Nanobody substitutions against a Salinicoccus FeS cluster biogenesis domain-containing protein

The starting design was a 115-residue nanobody that sat against its target, an FeS cluster biogenesis domain-containing protein from Salinicoccus, mainly through its CDR3 loop. All structures and binding changes described here were computed, not measured.

Target sequence: MLKVTDNAVNWMKEELDPENGQGVNIYVRYGGETQLKQGFSPALTVDTIPDDSKVFEYDGIDIFIKESDLWYFEDSELTVDVNDQEEIAFADN

Starting binder sequence: QLQLVESGGGLVQAGGSMRLSCAASRNIATFIVGWHRQAPGKQRELVAKIDGDTTDYADSVKGRFTISRDNTKNTVYLQMNSLKVEDTAVYYCAARQRYVDHFYWGQGTQVTVSS

Computed backbone of the complex, before any changes:
């Protein structure tokens, strides 16, 4: 299952600061730099939290994965972290 | 936290040239950066994008506009040649990180092309 570091949570608060009812959506895109499954890559954005999402609460911020994207993450060892350039990175464990 | 400031706009005669600059408050070497423009009464449109060494352009500006970056100055440029009246717009710089679908926008710079 996906893991999110304290550094990534702090980055999300500072850079994204979701409003009430919104969270950080971690999702899968076709294309990009492939991770885990060929032809797909993870990404994140701010969006309204759907009722059927898997939600993780992290110190005042909601991070969620839509049910339609769980296939990508549920058996993964990906970690959401912040690299030395203060950029979000998805790292294989 | 990333701030983008556009500069270099102004009035120019048709057929002329102008260079826009987008100065970033921190390193954006790994960011996907684009120039967008919005003419009065029209929707904002992407005109040029740079992603690493790859550039892409709208058909309406191909061969006339060139996007480039200087990572030592945290700055992205738009060189605009053979300007036309239809290029008149507010030009905006936008940037995002590769894995983050969240854009940072500048406030825009006006480009006015007179005949």

Numbering is sequential along each chain and follows no antibody scheme. In CDR3, binder Y99 and D101 formed backbone hydrogen bonds with target L44 on a strand, while binder V100 nestled against target W11, L44 and I88. Binder R26 and Y104 reached E15 on a target helix, and binder T30 and Q97 met E87 on another target strand.

The first design combined T to L at position 30, Y to K at 99, V to D at 100 and D to I at 101. It was predicted to bind far less strongly than the start, and no reliable pose emerged. Placing a charge in the hydrophobic site of binder V100 was a plausible cause, though no substitution was isolated.

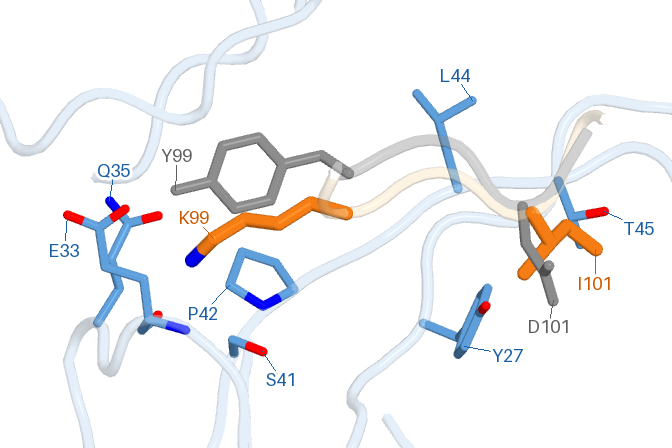
Y to K at 99 and D to I at 101, laid onto the earlier pose near target P42, L44 and T45, with old side chains gray, new ones orange and target residues blue. Only one of the repeated predictions is pictured each time, with dashes for its possible hydrogen bonds; the text follows the consensus of the predictions, so the two can differ.

With V to L at position 100 alone, modelled binding was severely compromised, and the binder could not be placed with confidence. Leucine is hydrophobic too, so the site between target W11, L44 and I88 probably selected for size and shape as well.

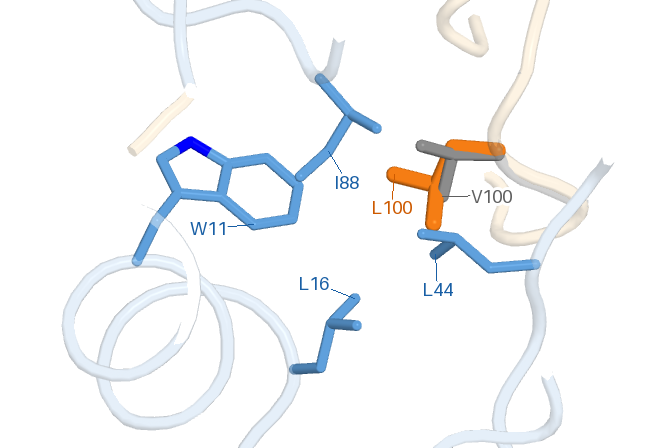
V to L at 100, among target W11, L16, L44 and I88.

The next design carried F to D at position 31, T to R at 54, R to S at 98 and Y to L at 99. It was expected to bind about as well as the start. Binder S98 gained hydrogen bonds to target R29, L99 kept the tyrosine's contacts, and R54 in CDR2 stayed out of the interface. However, binder D31 put a negative charge near target E87, and binder R26 lost its salt bridge, so gains and losses may have cancelled.

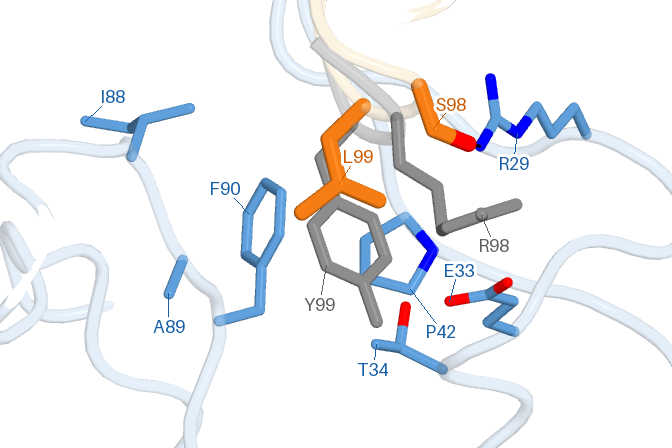
Y to L at 99 and R to S at 98, near target R29, P42 and F90.

For Y to Q at position 99, the binding prediction was a gain, and this design became the current lead. Glutamine kept the backbone pairing with target L44 and the contact with F90, and added a hydrogen bond to the backbone of target P42. A slimmer side chain with a polar amide may have suited the backbone groups there.

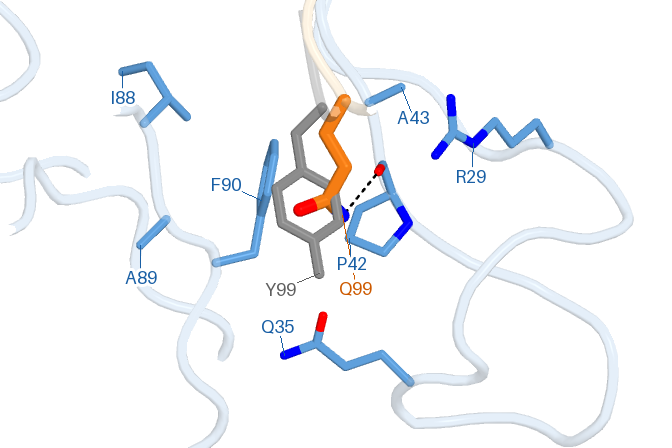
Y to Q at 99, near target P42, A43 and F90.

On that lead came V to L at position 33, Q to G at 97, Q to Y at 99 and H to L at 102. Predicted affinity sank far below the current lead, with no trustworthy pose. Glycine removed the side chain that had rested on target E87 and bonded to the I88 backbone, and tyrosine reversed the previous substitution, but their shares of the loss were unknown.

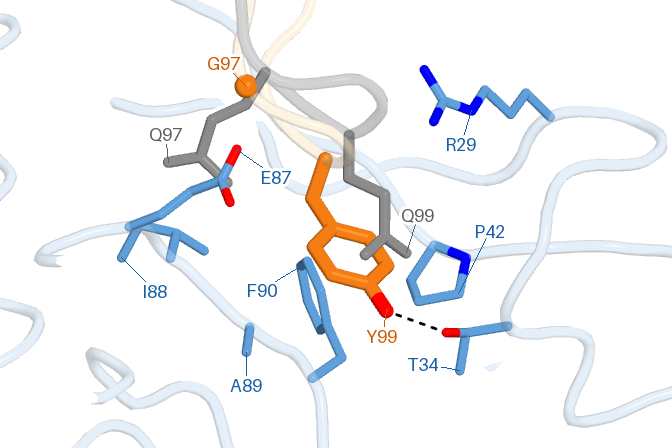
Q to Y at 99 and Q to G at 97, near target E87, I88 and F90.

R to G at position 26 seemed to leave computed affinity intact. In the current lead this CDR1 arginine formed a salt bridge with target E86, whereas glycine made no lasting contact. The bridge apparently contributed little.

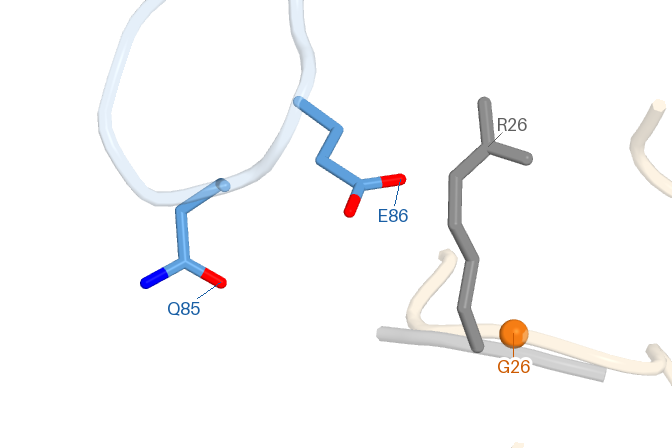
R to G at 26, beside target Q85 and E86.

The design with Q to Y at position 97 was predicted to bind much less strongly. Tyrosine still touched target E87 and reached W11, but the hydrogen bond to the target I88 backbone disappeared, as did the one from binder Q99 to target P42. The large ring may have disturbed how CDR3 sat.

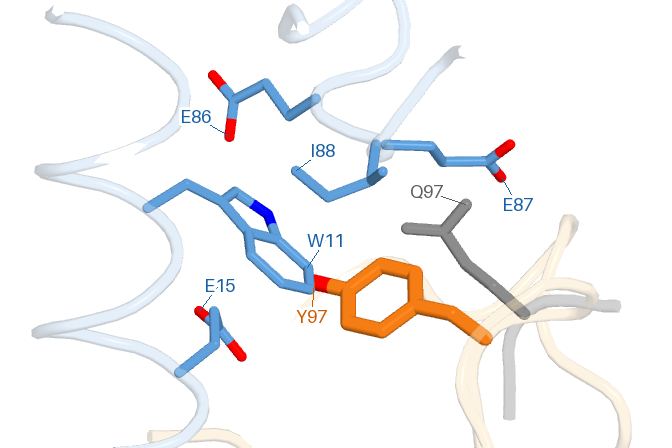
Q to Y at 97, near target W11, E87 and I88.

When F to N at position 31, Q to Y at 97, V to M at 100 and D to W at 101 were combined, predicted binding was badly compromised. No dependable pose was available to explain it, although the tyrosine had already been costly alone.

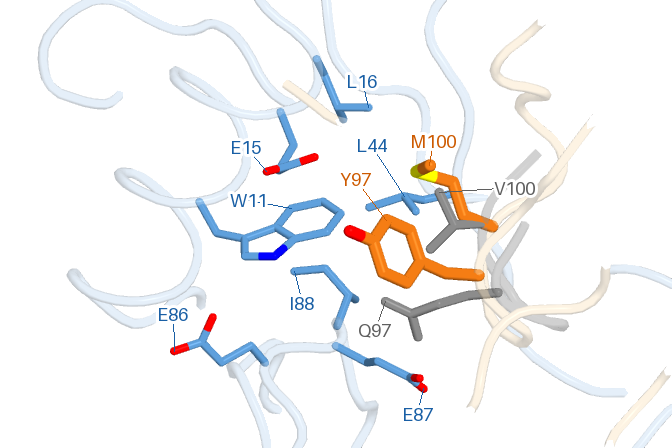
Q to Y at 97 and V to M at 100, near target W11, L44 and I88.

Another design joined R to W at position 26, F to Y at 31, R to G at 98 and V to I at 100. It was expected to bind far less tightly than the current lead, and its placement was uncertain. Binder V100 had again been enlarged, but the accompanying substitutions prevented a verdict on isoleucine itself.

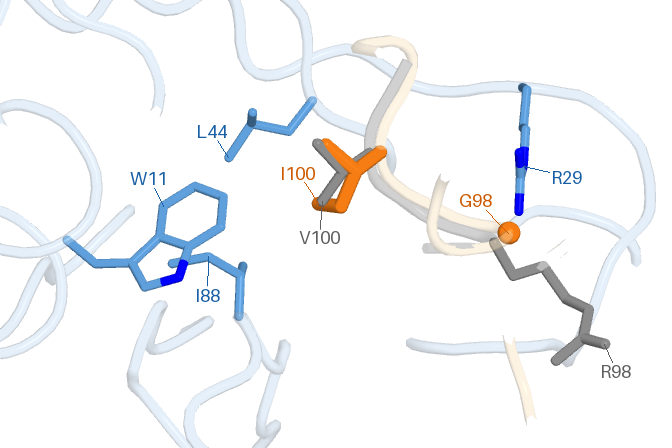
V to I at 100 and R to G at 98, near target W11, R29, L44 and I88.

For D to N at position 101, the prediction was essentially no change in binding. Both residues bonded to target L44 and T45 through their own backbone, which probably made the side chain's charge dispensable.

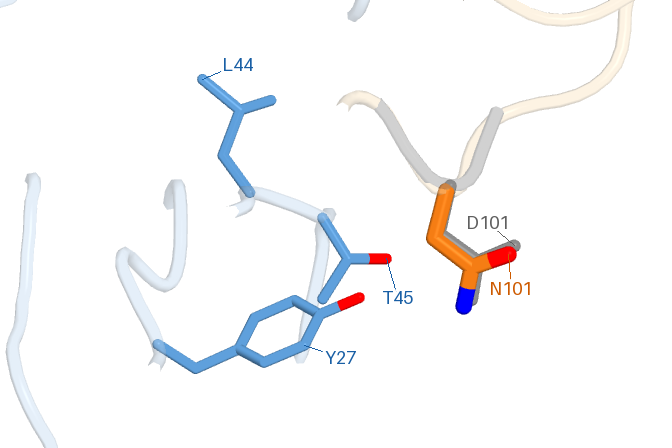
D to N at 101, beside target Y27, L44 and T45.

After N to Q at position 27, modelled affinity stayed about level with the current lead. Asparagine had only grazed target Q85 in a loop, while the longer glutamine lay against it and hydrogen-bonded to target E87. Binder Q1 meanwhile lost its bond to the target E14 backbone, and the substitution was not kept.

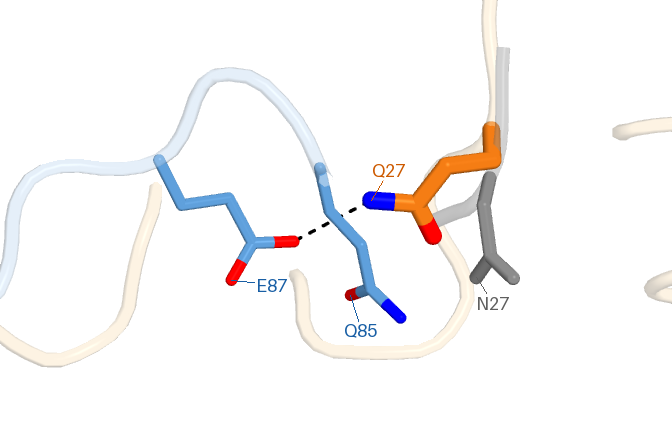
N to Q at 27, beside target Q85 and E87.

Y to K at position 104 appeared to enhance predicted affinity, and it joined Q99 in the current lead. The CDR3 tyrosine had hydrogen-bonded to target E15. Lysine formed a salt bridge with that glutamate and also bonded to its backbone, while binder Q1 and L2 gained contacts with target E14 and E15, respectively. A positive charge likely suited this acidic stretch of helix.

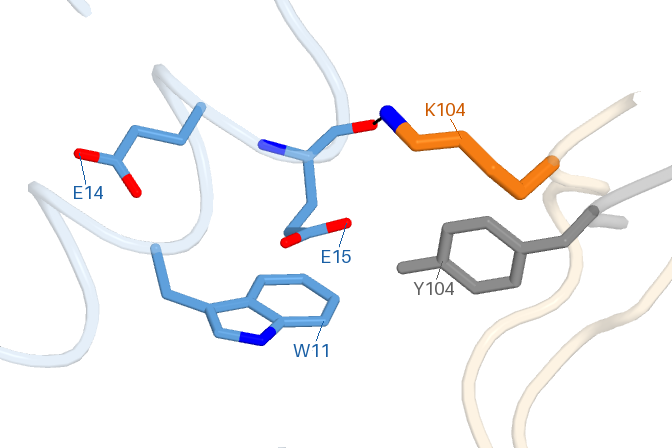
Y to K at 104, near target W11, E14 and E15.

The following design made Q to L at position 97, R to P at 98, D to E at 101 and H to F at 102. It was predicted to bind more strongly, and all four were carried into the current lead. Binder L97 stayed against target E87 but gave up the bond to the I88 backbone, which binder Q99 now made. Binder P98 and E101 preserved their predecessors' backbone bonds, and F102 lay against target L16 and V46 as histidine had. Phenylalanine may have matched that hydrophobic patch better, and proline may have stiffened the loop while removing a positive charge near target R29, but neither was tested alone.

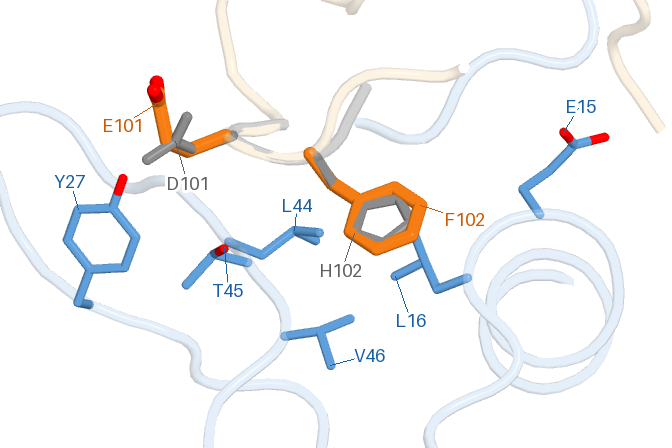
D to E at 101 and H to F at 102, near target L16, L44, T45 and V46.

With R to Y at position 26, computed binding was practically untouched. The arginine's bonds to the backbone of target Q85 and E86 gave way to a tyrosine hydrogen bond with target E15. Binder K104 lost its salt bridge to that glutamate but rested against it, suggesting that other contacts could compensate for the bridge.

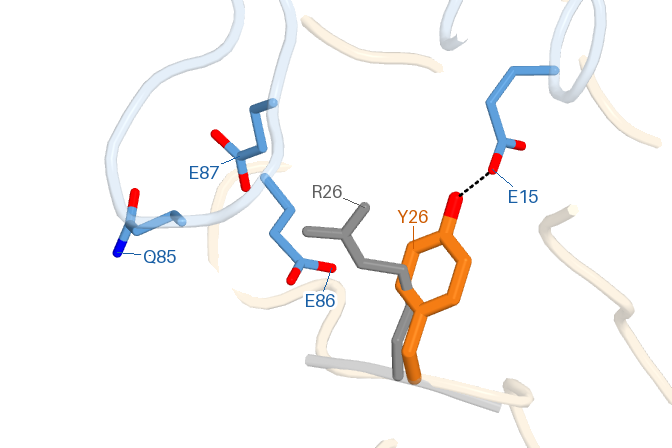
R to Y at 26, near target E15, Q85 and E86.

The design with Q to Y at position 99 was expected to bind less tightly than the current lead. Tyrosine kept the glutamine's hydrogen bonds and added packing against target A43 and I88, while binder R26 lost its bond to target Q85. The contacts did not readily explain the loss, but it agreed with the earlier preference for glutamine.

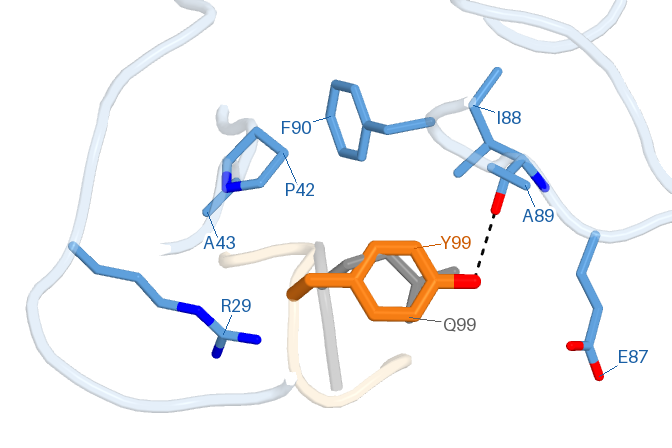
Q to Y at 99, near target A43, I88 and F90.

For L to R at position 97, the binding prediction was a large loss. Where leucine had simply leaned on target E87, arginine formed salt bridges with target E15 and E87 and touched W11. Yet binder L2, R26 and T30 each lost a hydrogen bond. As with tyrosine here, a side chain long enough to reach target W11 may have unsettled its neighbors.

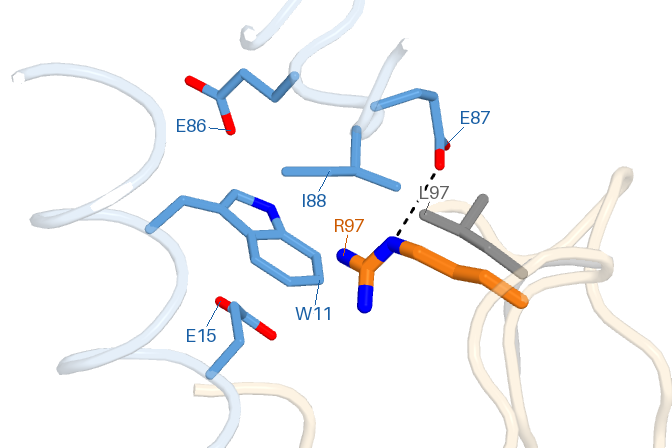
L to R at 97, near target W11, E15 and E87.

After Q to H at position 99, predicted affinity remained roughly level, and the current lead was retained. Histidine reproduced the glutamine's contacts with target L44, I88 and F90, consistent with a site that suited medium-sized polar residues.

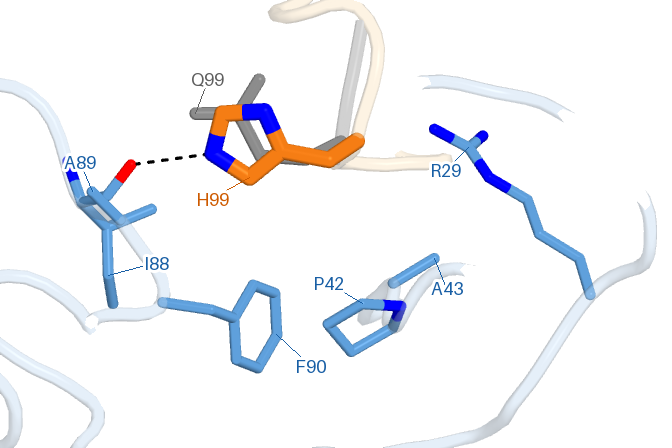
Q to H at 99, near target P42, I88 and F90.

R to Q at position 26 seemed to preserve modelled affinity. Glutamine gave up the arginine's contacts with target Q85 and E86 and found no stable replacement, again suggesting that this position mattered little.

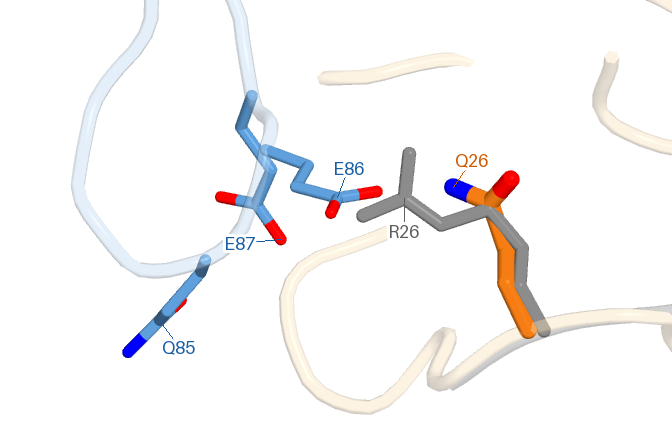
R to Q at 26, beside target Q85, E86 and E87.

The best design overall carried Q to L at position 97, R to P at 98, Y to Q at 99, D to E at 101, H to F at 102 and Y to K at 104, all in CDR3. It had a confidently modelled interface and was predicted to bind far better than the start.

Final binder sequence: QLQLVESGGGLVQAGGSMRLSCAASRNIATFIVGWHRQAPGKQRELVAKIDGDTTDYADSVKGRFTISRDNTKNTVYLQMNSLKVEDTAVYYCAARLPQVEFFKWGQGTQVTVSS

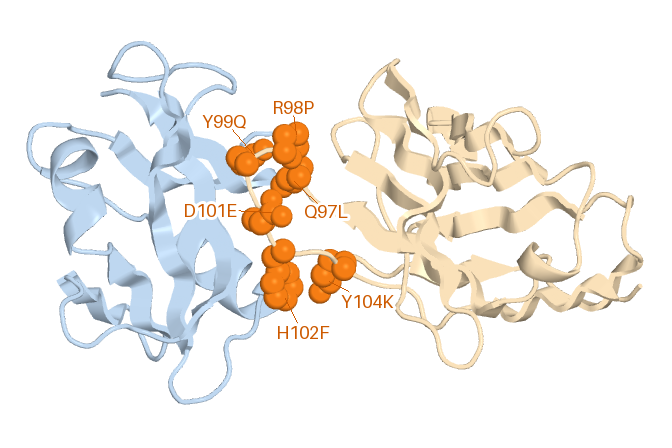
The whole final complex, with the target pale blue, the binder pale orange and the side chains that differ from the start as orange spheres.

The predictions favored a CDR3 that paired its backbone with target L44 through binder positions 99 and 101, with a compact valine between them. They preferred glutamine or histidine to tyrosine at binder position 99, and lysine to tyrosine at 104, facing target E15. Binder L97, P98, E101 and F102 were favored as a group, with the phenylalanine covering target L16 and V46. Binder position 26 accepted very different side chains, and 101 did not appear to need a charge.

The predictions argued against tyrosine or arginine at binder position 97 and against replacing binder V100, since every design that did so fared far worse, although only leucine was tried there alone. Extra contacts were a poor guide by themselves, especially when they came at the expense of existing hydrogen bonds.